# Designing a minibinder for glycine cleavage system protein H

The target is glycine cleavage system protein H from Eubacteriales.

Target sequence: MKVKRGLFYTASHEWVDFMPDGTARVGISDFVPQKRGKISFLNLCDEGEYYQSGEVIGDAEAFKGVWDISAPVSGTVLRINDDLLDDPQSINSDPYGSWLVEFGDAERGSGLMTAQEYCKYLGKEAEMI

Starting binder: SEEEEEEDRRETIEAHEILVELMIELRRKIRKNPGDKLAAEAFDRGSKIRKLIIYNGFRHAVDSPEFKEFLAVIEQTERALAA

The two are predicted to dock like this:
């Protein structure tokens, strides 16, 4: 189970990539396809919507269940990755290249972990990359 | 029987894959025309069917009135495109 350096992580397995211009890209970590099953479908929020950190912004569907995706930051949704919505299986092979949502004026939520902290949170099966 | 159980599993996997492809196509259609109410209704109903399959199984989902209603909306969507 891979953990990418340079990202921040939530306890609910979202990753965040903060940009210098104040935007942030959000995705789901490798934990999800590895432990919750191969992702087959995504449901995401709409552009222009505002979310507080912790609020549900979508869900990921696998054969065995559906899991919520929560906002790791507070901010307004600037973009949705339509290419990923049209090919959700990309998460299964490249979760850290498969951004879901881009927030503007992103404010960090509480409880964000560094990659090192997230590796400790996941335990011995985690491998930092 | 074991043969019936194996066939049900195979049908469930096949139905799930077909439904995923249809849902992606419906979302593309809505993206091109956000005012397409039939496609939006079909997408909403298809999302409920996916959840029935995931949590209750294929046989339960296809025998449900929700599935029959979904198919009816899909047929209407296809007829609207042909007109």
């Amino acid at each position: 189970m891979k953990v990418k350096r340079g990202l921040f992580y939530t306890a609910s397995h979202e990753w965040v990539d903060f940009m210098p211009d104040g935007t942030a890209r959000v995705g789901i970590s490798d934990f999800v396809p590895q432990k919750r099953g191969k992702i087959s479908f995504l449901n995401l929020c709409d552009e222009g919507e505002y979310y507080q950190s912790g609020e549900v912004i979508g869900d990921a569907e696998a054969f065995k269940g559906v899991w919520d995706i929560s906002a790791p930051v507070s901010g307004t949704v600037l973009r949705i990755n339509d290419d990923l919505l049209d090919d959700p299986q990309s998460i299964n092979s490249d979760p850290y290249g498969s951004w879901l949502v881009e927030f503007g004026d992103a404010e960090r939520g509480s409880g964000l972990m560094t990659a090192q902290e997230y590796c400790k949170y996941l335990g011995k099966e985690a491998e930092m990359i | 029987s074991e043969e019936e159980e194996e066939e049900d599993r195979r049908e469930t996997i096949e139905a799930h894959e077909i439904l995923v492809e249809l849902m992606i196509e419906l979302r593309r259609k809505i993206r091109k025309n956000p005012g397409d109410k039939l496609a939006a209704e079909a997408f909403d109903r298809g999302s409920k069917i996916r959840k029935l399959i995931i949590y209750n199984g294929f046989r339960h989902a296809v025998d449900s009135p929700e599935f029959k209603e979904f198919l009816a909306v899909i047929e209407q969507t296809e007829r609207a495109l042909a007109a």

All structures and outcomes here are computed predictions about the interface, not measurements.

1. What does His16→Phe do in the binder's first helix, where histidine rests against the target's Phe63? It is predicted to boost binding greatly and is carried forward. Phe16 keeps the contact, and binder Phe58 joins it. Binder Lys51 and Ile54 gain packing, while Tyr55 loses a hydrogen bond. A nonpolar ring probably suits the target's aromatic loop residue better than histidine does.

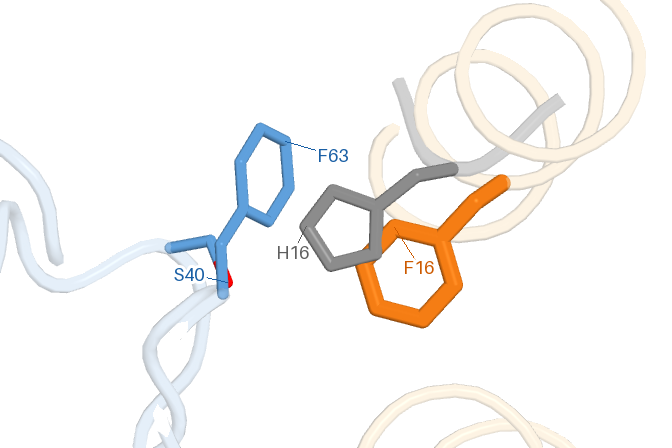
His16→Phe near target Ser40 and Phe63, with the old side chain gray, the new one orange and target residues blue. Throughout, dashed lines are the polar contacts of just the one model drawn; the text counts only contacts that most of the models share.

2. In the second helix, binder Phe43 and Arg50 touch target Phe41, while Arg50 and Lys51 form salt bridges to target Glu61 and Asp59, respectively. How does Phe43→Leu + Arg50→Glu + Lys51→Ala fare? This design is expected to be a much weaker binder and cannot be placed reliably on the target. Lost aromatic packing and charge repulsion are plausible causes, but the mutations' effects cannot be separated.

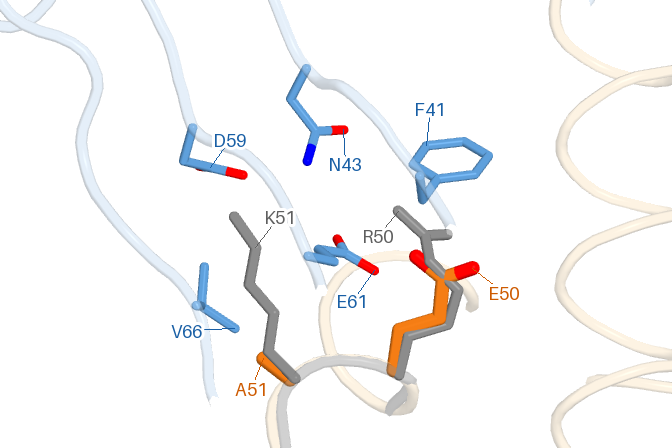
Arg50→Glu + Lys51→Ala, overlaid on the earlier pose, near target Phe41, Asp59 and Glu61.

3. Does Glu78→Arg matter, at a third-helix position with no lasting target contact? Predicted binding stays about level, and the mutation is dropped. Arginine does not engage the target either, which may explain why reversing the charge does so little.

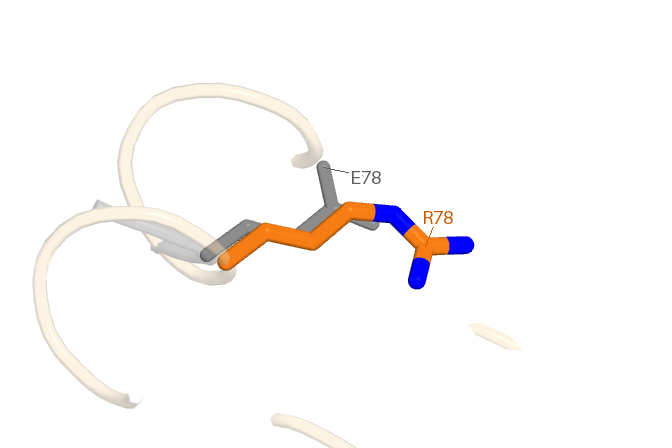
Glu78→Arg, with no target residue close enough to show.

4. Binder Val20, in the first helix, grazes target Ser40 and Phe41. What follows from Val20→Asn? It is predicted to diminish binding sharply, so valine stays. Asparagine grazes the same residues, while second-helix contacts rearrange, with binder Lys51 switching its salt bridge from target Asp59 to Glu61. The amide may be shielded from water without finding a good partner.

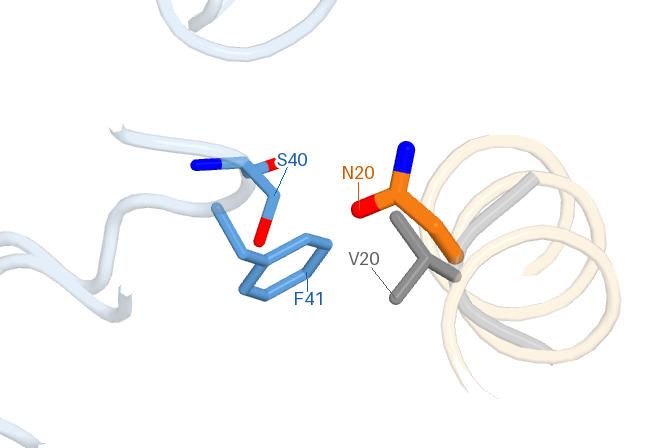
Val20→Asn near target Ser40 and Phe41.

5. What about Ile54→Tyr, where the binder's second helix lies against target Glu61, Gly65 and Val66? A far weaker binder is expected, and isoleucine remains. Tyrosine reaches target Ala62 and Phe63 and hydrogen-bonds to Glu61 and the Ala62 backbone, but binder Lys51 loses its packing on target Glu61 and Val66. The large ring may crowd its neighbor at a cost the added contacts cannot repay.

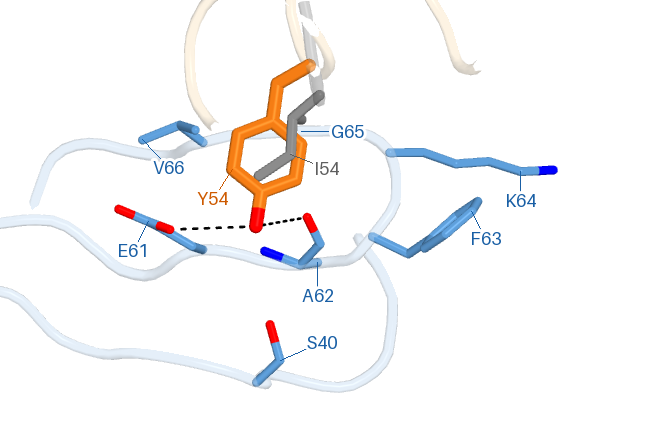
Ile54→Tyr beside target residues Glu61 through Val66.

6. Binder Phe43 leans on target Phe41. How does Phe43→Asn compare with the best design so far? It is predicted to diminish binding greatly and is set aside. The new side chain hydrogen-bonds to the target's own Asn43 but gives up Phe41, and binder Lys51 loses its salt bridge. A polar contact seems a poor exchange for packing between rings.

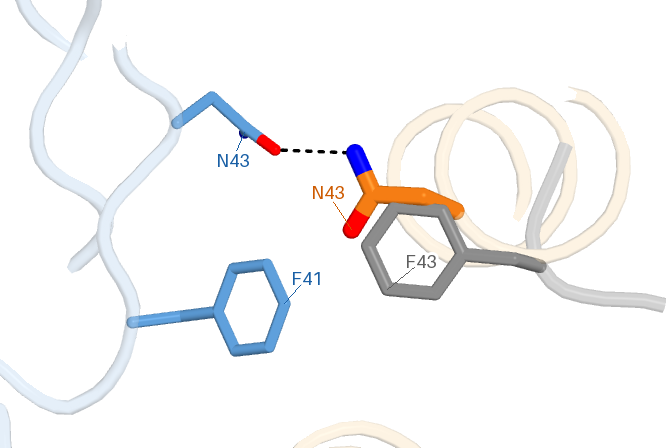
Binder Phe43→Asn near target Phe41 and Asn43.

7. Binder Phe70, in the third helix, has no persistent contact with the target. What comes of Phe70→Leu? The design is expected to be a stronger binder and becomes the best design so far. Leucine also stays off the target, though binder Glu17 now touches target Phe63. The helices may settle differently, but the contacts offer no direct explanation.

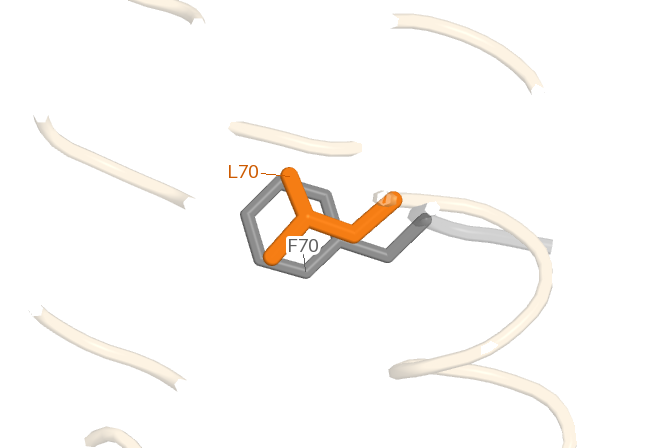
Phe70→Leu, with no target residue within drawing range.

8. How does Ile13→Glu affect a first-helix position that touches target Phe63? Little change in binding is predicted, and isoleucine is retained. Glutamate touches the same ring, perhaps through the nonpolar part of its side chain.

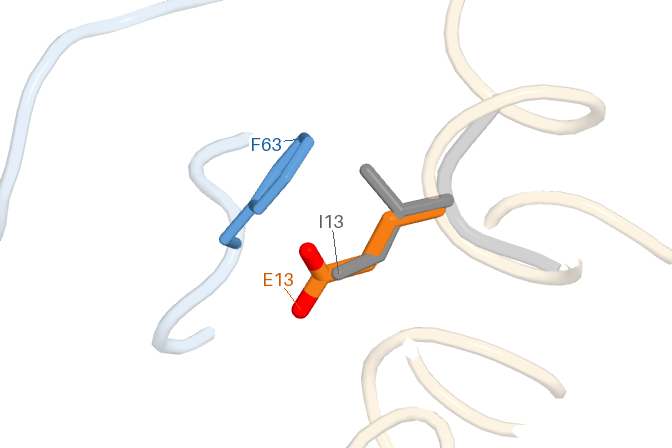
Ile13→Glu beside target Phe63.

9. From the first helix, binder Arg27 lies against target Phe41 and Leu85 and hydrogen-bonds to the backbones of Leu42 and Leu85. What happens with Arg27→Tyr? The mutation is predicted to diminish binding severely and is discarded. No dependable bound arrangement emerges. Tyrosine probably cannot match arginine's combination of reach and hydrogen-bond donors.

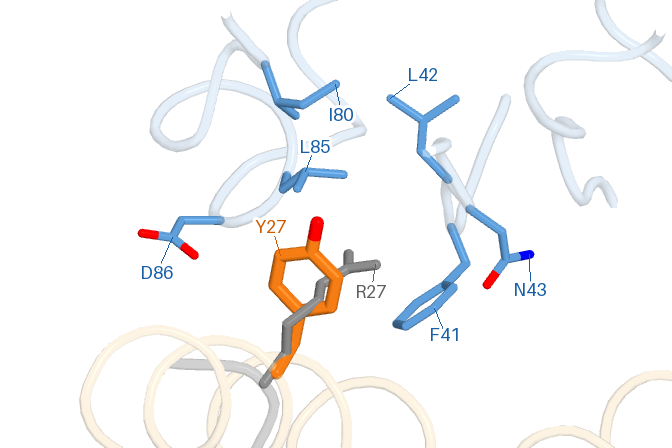
Arg27→Tyr, overlaid on the earlier pose, near target Phe41, Leu42 and Leu85.

10. A helical turn further on, binder Arg31 forms salt bridges with target Asp82 and Asp86. Where does Arg31→Tyr lead? The result is expected to be a weaker binder, so arginine stays. Tyrosine only brushes target Asp82. Binder Arg28 picks up a salt bridge to target Asp86, apparently too little to replace the lost charge pairing.

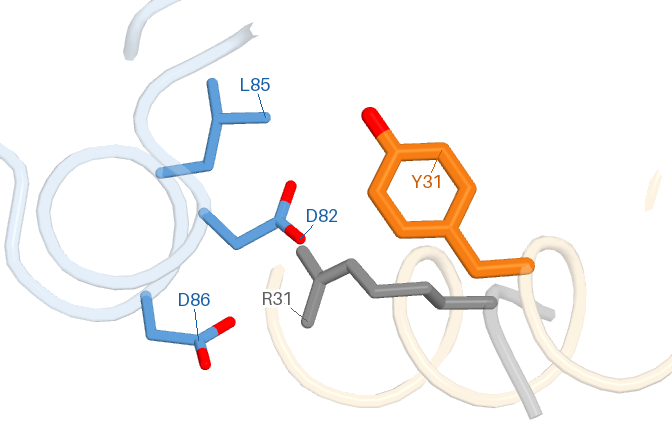
Arg31→Tyr near target Asp82, Leu85 and Asp86.

11. Binder Met23 touches target Phe41 from the first helix, whereas binder Leu26 in that helix and His60 in a loop make no regular target contact. What does Met23→Asn + Leu26→Val + His60→Phe bring? The combination is predicted to boost binding and is carried forward. Asn23 still touches target Phe41, and Val26 and Phe60 stay off the interface. Binder Arg28 trades packing on target Asp86 for a salt bridge, which may help, but no single mutation can be credited.

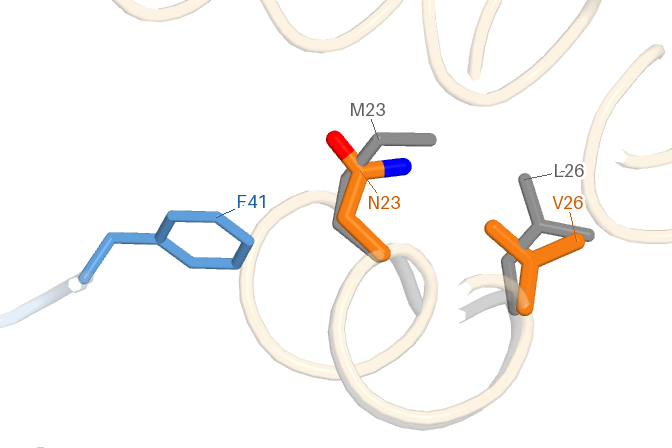
Met23→Asn + Leu26→Val, shown with target Phe41.

12. Does Ile53→Phe make a difference at a second-helix position that does not engage the target? The design is expected to bind about as well as the best design so far and is not kept. The ring finds no target partner, the likely reason its bulk matters little.

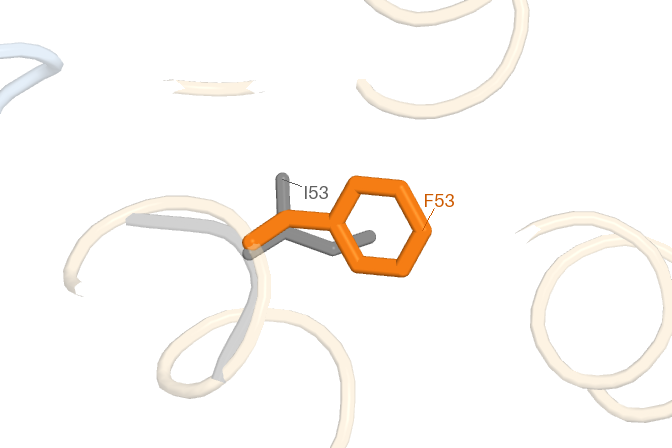
Ile53→Phe, with no target residue near enough to appear.

13. Binder Ile24 sits in the first helix against target Phe41, Asp86 and Pro88. What is the effect of Ile24→Val? Predicted binding hardly moves, and isoleucine stays. Valine reaches the same residues, suggesting that a slightly smaller branched side chain suffices.

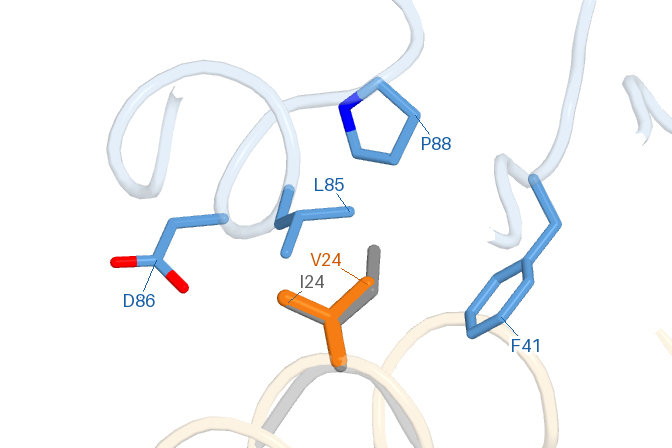
Ile24→Val near target Phe41, Leu85, Asp86 and Pro88.

14. Binder Lys51 pairs with target Asp59 and rests on Glu61 and Val66. How does Lys51→Val turn out? Binding is predicted to be essentially unchanged, and lysine is retained. Valine loses the salt bridge and only skims the other residues, while binder Tyr55 gains a hydrogen bond to the backbone of target Val66. That bond may compensate, or the salt bridge may contribute little.

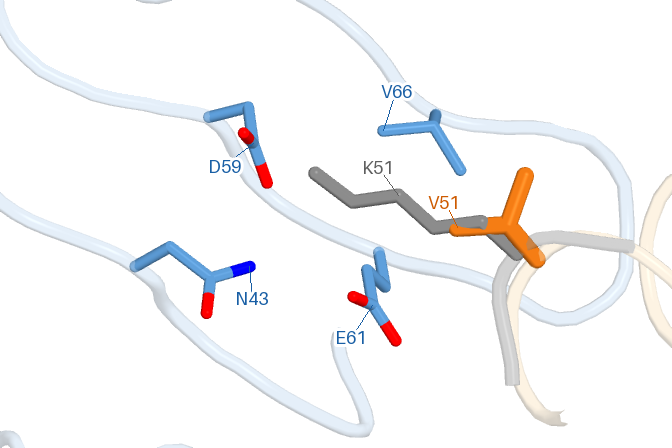
Lys51→Val near target Asp59, Glu61 and Val66.

15. What happens with Arg31→Ile + Lys51→Arg + Ile54→Gly, where the old residues meet the target's Asp82 and Asp86, its Asp59, and its surface around Gly65, respectively? A much weaker binder is expected, and none of the mutations is kept. Arg51 bridges target Asp59 and Glu61, but Ile31 loses contact and Gly54 merely grazes target Phe63. Binder Ile13 and Phe16 also stop packing against that ring. The losses probably outweigh the added charge pairing, though each mutation's share is unknown.

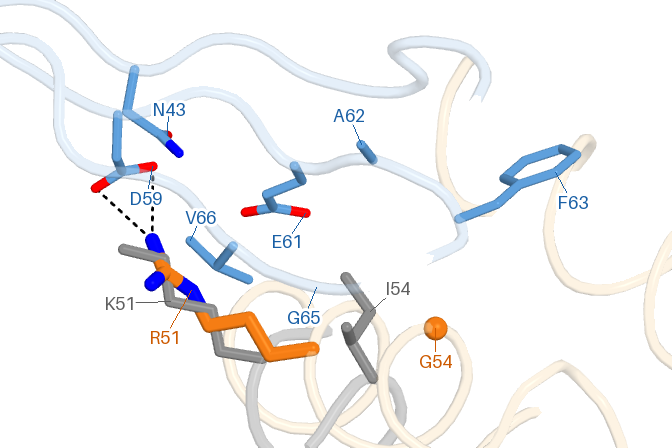
Lys51→Arg + Ile54→Gly near target Asp59, Glu61, Phe63, Gly65 and Val66.

16. Binder Ile49, in the second helix, lacks a consistent target contact. What does Ile49→Phe change? The design is expected to be a comparable binder, so isoleucine remains. Phenylalanine also stays clear of the target, presumably leaving the interface undisturbed.

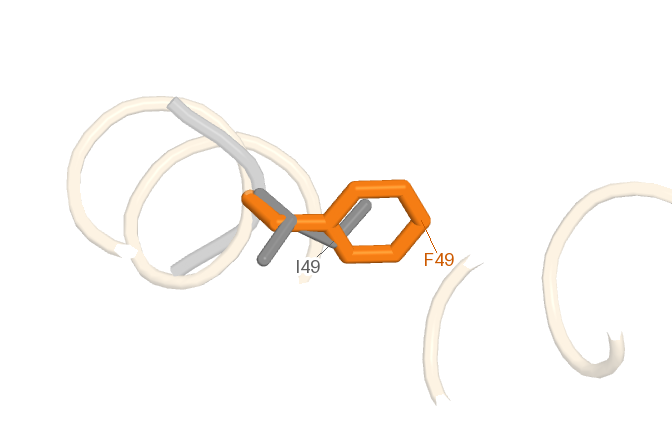
Ile49→Phe, with no target residue close enough to draw.

17. In the first helix, binder Arg28 forms a salt bridge with target Asp86. How does Arg28→Leu fare? It is predicted to leave binding about the same and is not adopted. Leucine makes only glancing contact with that aspartate, whose pairing with binder Arg31 may be enough.

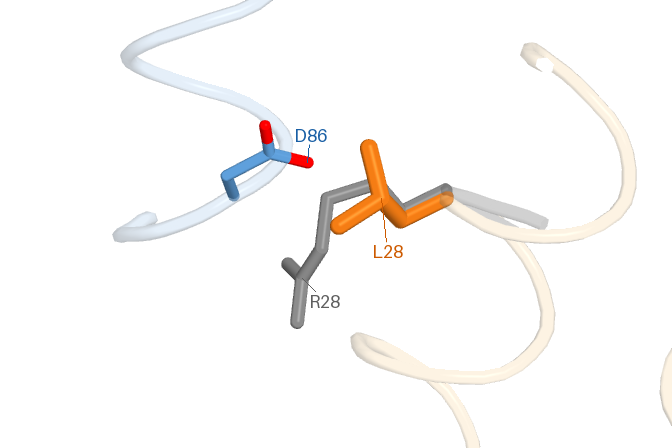
Arg28→Leu beside target Asp86.

The best design overall is design 11, carrying His16→Phe + Met23→Asn + Leu26→Val + His60→Phe + Phe70→Leu. It is expected to be a far stronger binder than the starting design, and its interface is predicted with confidence.

Final binder: SEEEEEEDRRETIEAFEILVELNIEVRRKIRKNPGDKLAAEAFDRGSKIRKLIIYNGFRFAVDSPEFKELLAVIEQTERALAA

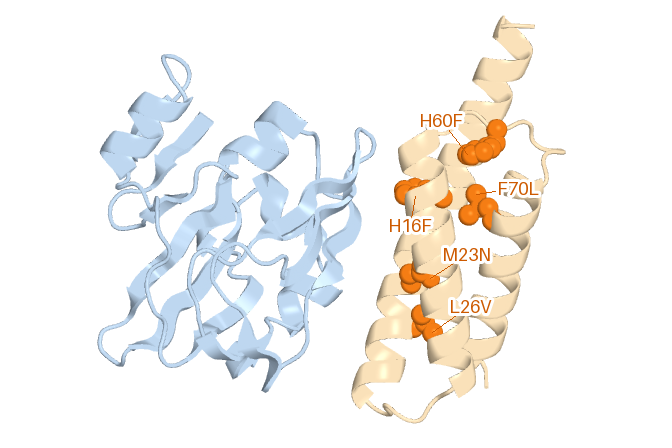
The final complex, with the target pale blue, the binder pale orange and side chains that differ from the start as orange spheres.

The predictions favor a binder that covers the target's Phe41 and Phe63 and brings positive charge to its acidic residues. On the binder, that means phenylalanine at 16 and 43 against those rings, arginine at 27 to hydrogen-bond to the target's backbone, and arginine at 31 facing target Asp82 and Asp86. Branched nonpolar side chains suit binder positions 20, 24 and 54. Binder Arg50 pairs with target Glu61, though it is never tested alone. Leu70 is favored away from the interface, as are Asn23, Val26 and Phe60 as a group. Binder positions 13, 28 and 51 tolerate the single mutations tried, so not every salt bridge appears necessary.

The predictions disfavor asparagine at binder positions 20 and 43 and tyrosine at 27, 31 and 54, even where the replacement adds hydrogen bonds. They also disfavor combinations that strip away nonpolar packing and positive charge together.